The target was a carrier domain-containing protein from Pseudomonadota.

Target sequence: MQYIAERILLFSEKKCSIRKEVRIRIGVPYPVQQDKVEFSVDRYTSGCRVEIEGIDECGFDLYGMDSLQAVNLASNIEPLIERLSGDYDFFWLSGEPYFDEEDEVD

Starting nanobody (VHH), numbered sequentially along the chain: QVQLQESGGGLVQAGGSLRLSCAASGGTVSDYTMAWFRQAPGKAREFAAGILWNGRITDYEDSVKGRFTISRDNAKNTMYLQMNSLKPEDTAVYYCAANDIPGLSPRIRPSLVDYWGKGTQVTVSS

Folding the sequences together gives this model.
Amino acid sequence: MQYIAERILLFSEKKCSIRKEVRIRIGVPYPVQQDKVEFSVDRYTSGCRVEIEGIDECGFDLYGMDSLQAVNLASNIEPLIERLSGDYDFFWLSGEPYFDEEDEVD
Amino acid sequence: QVQLQESGGGLVQAGGSLRLSCAASGGTVSDYTMAWFRQAPGKAREFAAGILWNGRITDYEDSVKGRFTISRDNAKNTMYLQMNSLKPEDTAVYYCAANDIPGLSPRIRPSLVDYWGKGTQVTVSS
């Protein structure tokens, strides 16, 4: 897949101490058909794929009103990775947990 | 927070039609991707139809294409499923589903659903 951006993290399955690399890749945005110039505000609707390399068959397509918005939506990877956190733990390459527990403080 | 409530299910003869509604409360779903899933007796819950926030990009499971039409009315915070030419194999509990990730494609995997409705029974008799 051609991609425009990538983040490399570590992940492990729940109850497993072995950490492996995972690559979150943002694909080149693509038009969502409709090649004719109509009155429709949907003529620029675009998709952008987020591919999770390292987890089998893992990816998400995000659709926006244009390619700029599609890239913007796809670039917000946190909600996508959070959905995967039910099955996996994610870490920065430093080994720190990817999702910080918010300090209750005090 | 967001709660989904289905209505419009019931008993109908083969060849008939039903219109399901899914009303959302506790929050606005106009930016959400929404879908209908169905679960026949003894089977897994399966995707039937999905719709993007803009109401125009849709996707359908092959067995319902041409017979089912998904739509939404964001002003009413409600999604619909028009089911025509119903067959006995359409008998299932139908579930409304929503994902709050803006722009997620309409074919939502069950693991990505953030909000489920309680389901409404559709029974198609021969």

All structures and binding outcomes here were predicted by computation, and none was measured in an experiment.

## Mutant 1: P102L + L104A

In the binder's CDR3, P102 only grazed target L62 and L73, while L104 rested against target F60 and L62. On this prediction, the pair would make binding far weaker.

The mutant had no reliable bound pose. Losing proline's stiffness or leucine's hydrophobic bulk could have been responsible. The starting design remained the template, the best design so far.

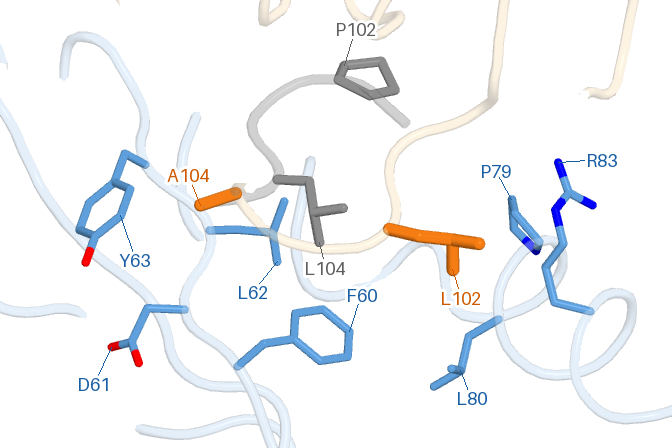
P102L + L104A near target F60, L62 and Y63, with old side chains gray, new ones orange and target residues blue. In every panel, a dashed line is a polar contact in that particular model; the text goes by what most predictions agree on, which may be fewer bonds.

## Mutant 2: L52F + N99S

Binder L52, in CDR2, lay against target Y63, and N99, in CDR3, brushed target R83. This variant was a keeper, predicted to bind better, and became the template.

F52 and S99 kept those same contacts. Elsewhere, binder S105 gained a hydrogen bond to the backbone of target D61, and binder R109 reached target C58. Binder D100 lost its salt bridge to target R83, and I101 came away from target P79 and L80. An aromatic ring may have suited the tyrosine better than leucine did, but neither substitution was tested alone.

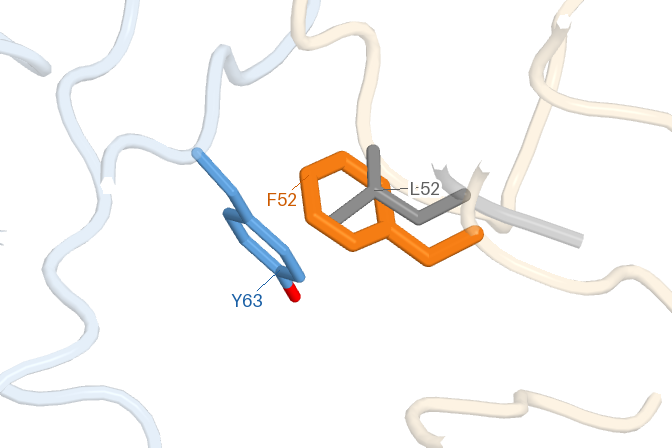
L52F beside target Y63.

## Mutant 3: N54R + P102G

CDR2 residue N54 hydrogen-bonded to target D42, and binder P102 still skimmed target L62 and L73. With both replaced, the modelled complex seemed much more loosely bound.

No trustworthy pose emerged. Both mutants lacking P102 fared badly, which hinted that the proline shaped the loop, although each carried another substitution.

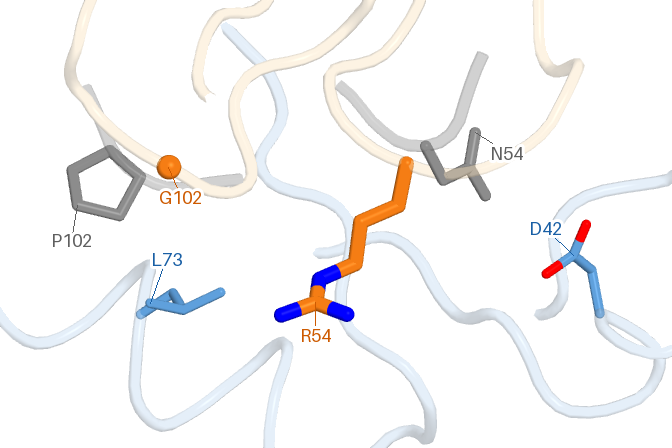
N54R + P102G laid onto the template's pose, with target D42 and L73.

## Mutant 4: S99R + P106Y

In CDR3, S99 lightly touched target R83 and P106 sat against target Y63. When these substitutions entered the template, predicted binding was greatly weakened.

The binder could not be placed with confidence. Arginine might have been repelled by target R83, or tyrosine might not have fitted the compact proline's place.

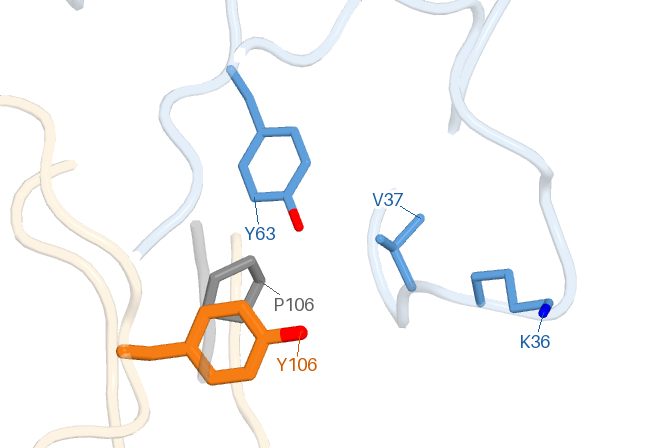
P106Y with target K36, V37 and Y63.

## Mutant 5: S99G + L104F

Binder S99 was at the fringe of target R83, and binder L104 leaned on target F60. In this mutant, computed binding was sharply diminished.

There was no dependable pose to inspect. Glycine may have loosened CDR3, or the rigid phenyl ring may have crowded the space that leucine occupied.

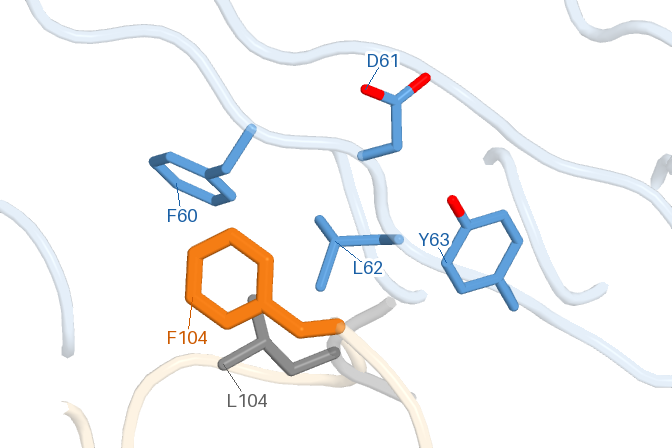
L104F alongside target F60, D61, L62 and Y63.

## Mutant 6: R109H

CDR3 residue R109 touched target C58, but also sat near the positive charge of target R49. For R109H, binding was expected to be stronger than the template's, and the substitution was carried forward.

H109 settled against target F60. Being shorter and mostly neutral, histidine probably eased the repulsion while offering a ring to the phenylalanine. Binder R56 also gained contact with target F39, and binder I101 and L112 with target L80, though binder L104 left target F60.

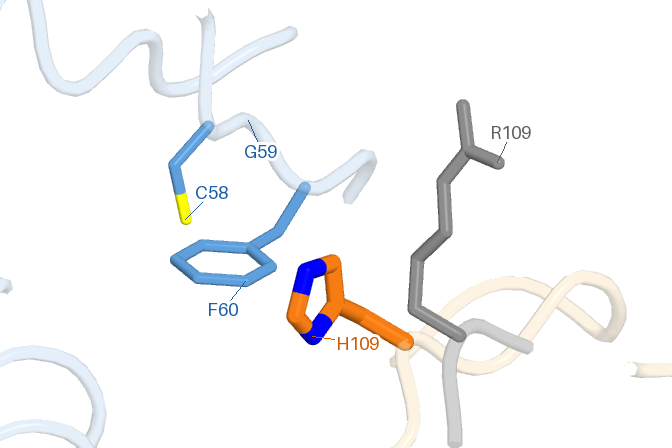
R109H next to target C58, G59 and F60.

## Mutant 7: I101G

I101, in CDR3, nestled against the target's helical residues L80 and R83. The prediction was that glycine here would make binding far weaker.

No convincing pose remained. This single substitution tied the loss to position 101, likely because it removed hydrophobic packing and made the loop more flexible.

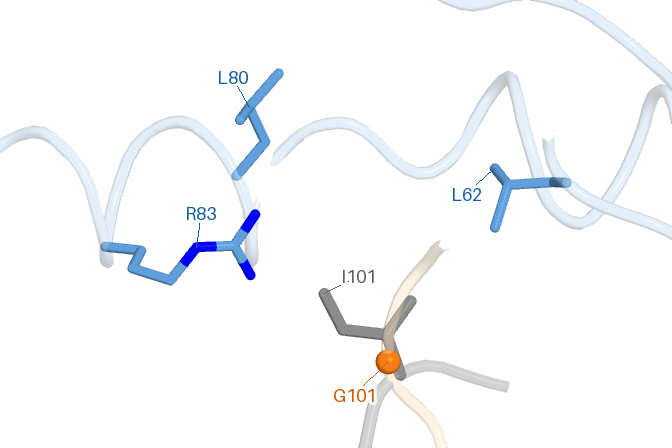
I101G with target L62, L80 and R83.

## Mutant 8: P106D + D114Q

Binder P106 contacted target Y63, and D114, late in CDR3, formed a salt bridge with target R83. This variant was one to drop, with much worse predicted binding.

D106 made no consistent target contact, and Q114 touched R83 without the charge pairing. The pose shifted, and binder R56 lost its packing and salt bridge with target D42. Either substitution could have removed an anchor that held the binder in position.

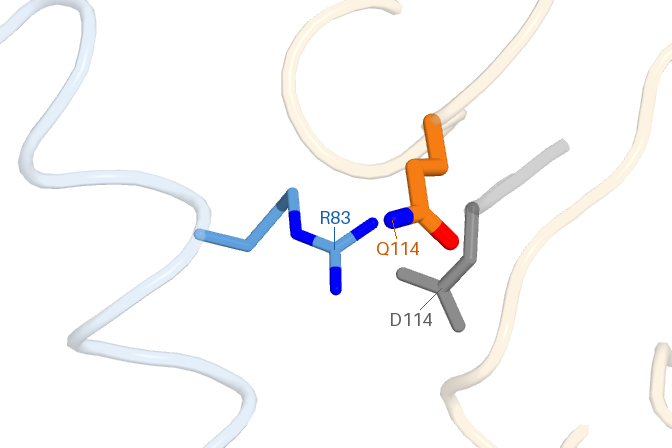
D114Q beside target R83.

## Mutant 9: S105A

CDR3 residue S105 lay against target D61 and Y63, hydrogen-bonding to the D61 backbone through its own backbone and its hydroxyl. With S105A, the modelled complex seemed about as tightly bound, so the template kept serine.

Alanine retained the packing and the backbone pairing. The hydroxyl's bond disappeared, as did binder R56's packing against target D42, which suggested that the hydroxyl was dispensable.

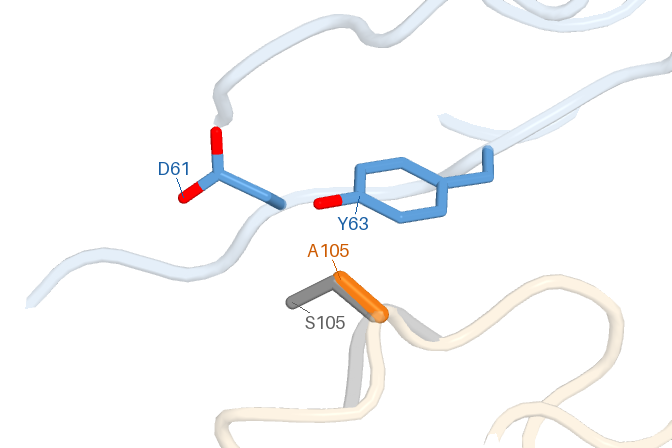
S105A with target D61 and Y63.

## Mutant 10: D100I + S111N

Both CDR3 residues made only glancing contacts, D100 with target R83, and S111 with target R83, L84 and D87. Introducing the pair into the template weakened predicted binding.

I100 still hardly reached R83, while N111 pressed against target L84. These contacts did not explain the decline, though losing a negative charge near R83 may have contributed.

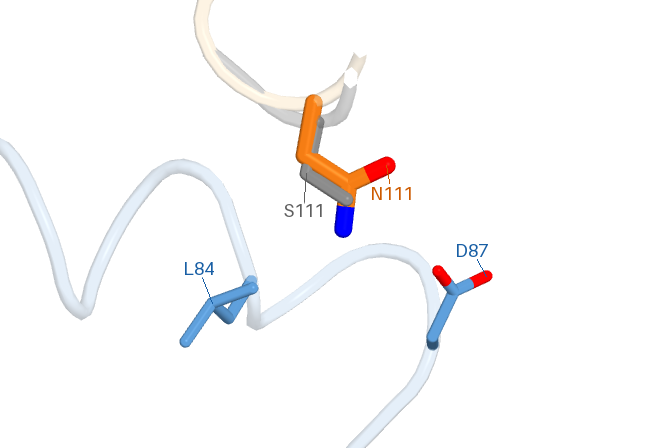
S111N near target L84 and D87.

## Mutant 11: S111T

Here binder S111, just within reach of target R83, L84 and D87, was changed alone. The mutant's computed binding was essentially preserved, and the template stayed as it was.

Threonine made fuller contact with target R83 and L84, presumably through its extra methyl group. Closer packing at this spot apparently added little.

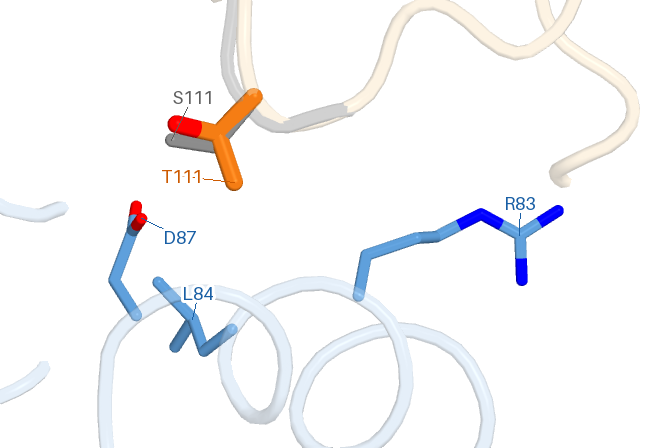
S111T with target R83, L84 and D87.

## Mutant 12: R56K + L112Y

CDR2 residue R56 lay against target F39 and D42, forming a salt bridge with the latter. CDR3 residue L112 contacted target F60, L80 and R83. This variant was expected to bind far more weakly than the template.

K56 lost the salt bridge and only brushed target D35, V41 and D42. Y112 touched target C58, F60, R83 and L84 and hydrogen-bonded to the C58 backbone, but gave up L80. Binder L104 replaced H109 against target F60. Lysine may have lacked arginine's reach, or tyrosine's bulk may have displaced H109.

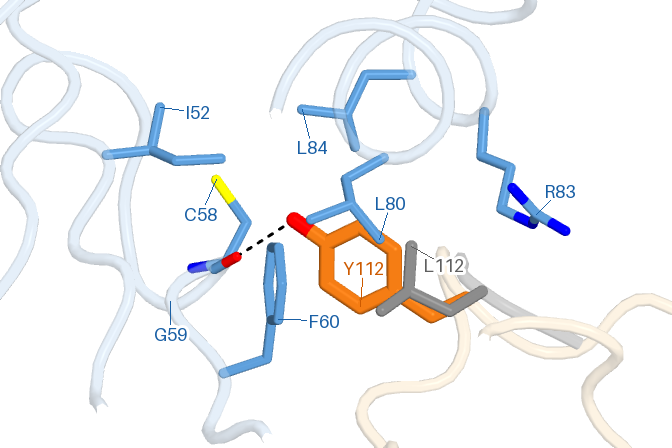
L112Y among target C58, F60, L80, R83 and L84.

## Mutant 13: S105D

Binder S105 was hydrogen-bonded to the backbone of target D61 and tucked against D61 and Y63. As predicted here, aspartate would make binding weaker.

The backbone pairing and packing survived, but the new carboxylate sat close to that of target D61. Since alanine had been tolerated, repulsion was a likelier cause than loss of the hydroxyl.

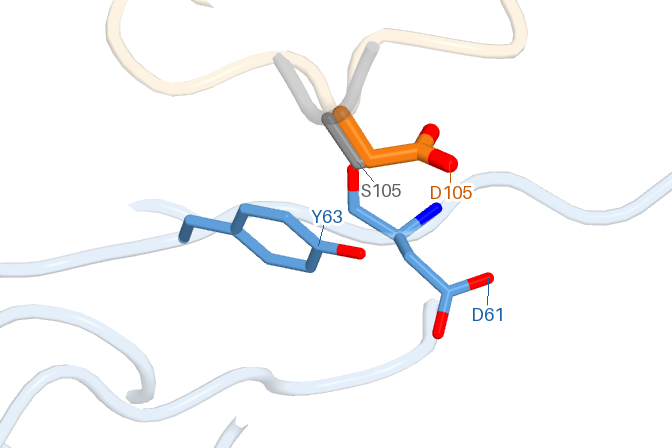
S105D beside target D61 and Y63.

## Mutant 14: F52V + S105T

Binder F52 and S105 both touched target Y63, and S105 also paired with target D61. The variant was a drop, predicted to bind far worse.

Its pose was too uncertain to interpret. Valine may have covered too little of the tyrosine, or branched threonine may have crowded the paired backbones.

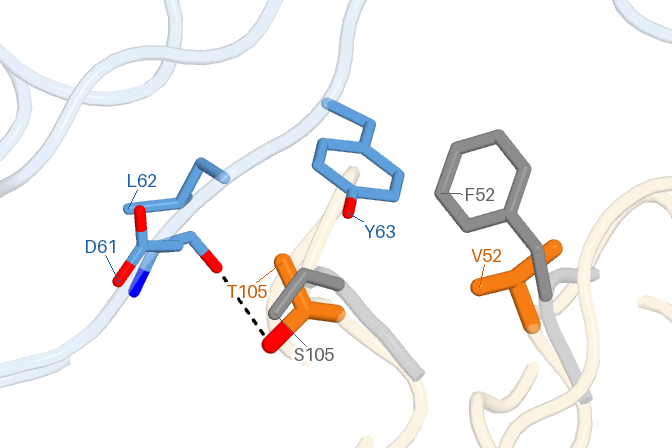
F52V + S105T with target D61, L62 and Y63.

## Mutant 15: S105R

Arginine replaced the binder's small serine against target D61 and Y63. With S105R, the predicted complex seemed far more loosely bound.

No credible pose was found, despite a charge complementary to D61. Together with the other substitutions here, this suggested that position 105 had little room to spare.

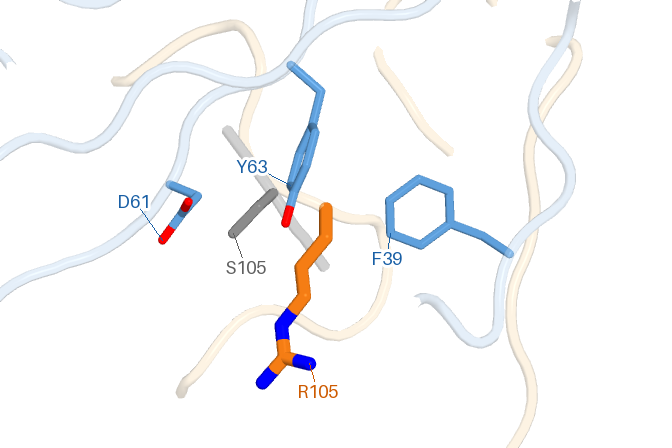
S105R near target F39, D61 and Y63.

## Mutant 16: G103F

G103, in CDR3, made a backbone-to-backbone hydrogen bond with target Y63. When G103F was introduced into the template, computed binding was weakened.

F103 kept that bond and reached target L73. In CDR2, N54 gained a hydrogen bond to target D42, and I57 met target D42 and T45. However, binder R56, I101 and H109 lost their packing with target F39, L80 and F60, respectively. Accommodating the ring probably cost more useful contacts than it created.

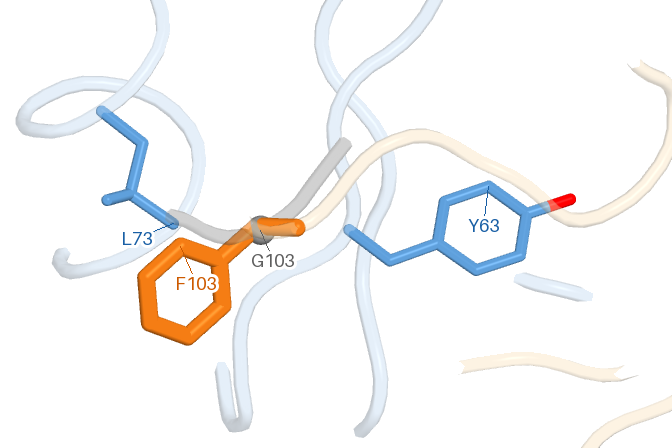
G103F with target Y63 and L73.

## The best design and what the target wants

The best design carried L52F + N99S + R109H. It had a confidently modelled interface and was predicted to bind far better than the starting nanobody.

Final sequence: QVQLQESGGGLVQAGGSLRLSCAASGGTVSDYTMAWFRQAPGKAREFAAGIFWNGRITDYEDSVKGRFTISRDNAKNTMYLQMNSLKPEDTAVYYCAASDIPGLSPRIHPSLVDYWGKGTQVTVSS

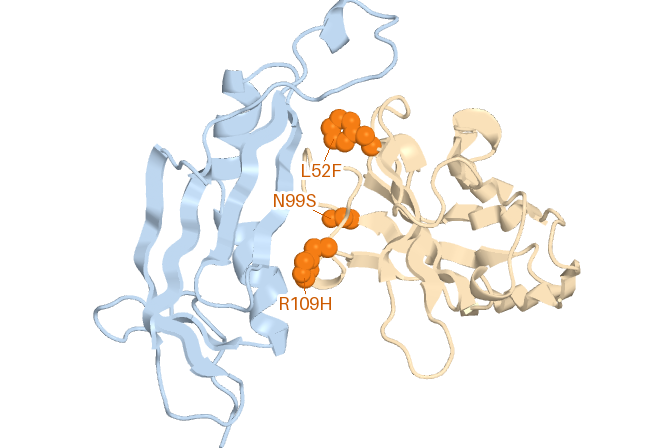
The whole final complex, with the target pale blue, the binder pale orange and the side chains from L52F + N99S + R109H as orange spheres.

The predictions favored a CDR3 that paired its backbone with the target strand, binder G103 to target Y63 and binder position 105 to target D61. Both positions did best small: glycine at 103, and serine or alanine at 105. Binder F52, I57 and P106 surrounded target Y63 with nonpolar surface, while histidine at binder 109 suited the area around target F60 better than arginine.

On the helical side, they favored hydrophobic binder I101 and L112 against target L80 and R83. Salt bridges from binder D114 to target R83 and from binder R56 to target D42 also looked worth keeping, as did binder P102 and L104, although these residues were only changed in double mutants.

The changes to avoid, on these predictions, were removing the side chain at binder 101, adding bulk at 103 or 105, and placing like charges beside target D61 or R49.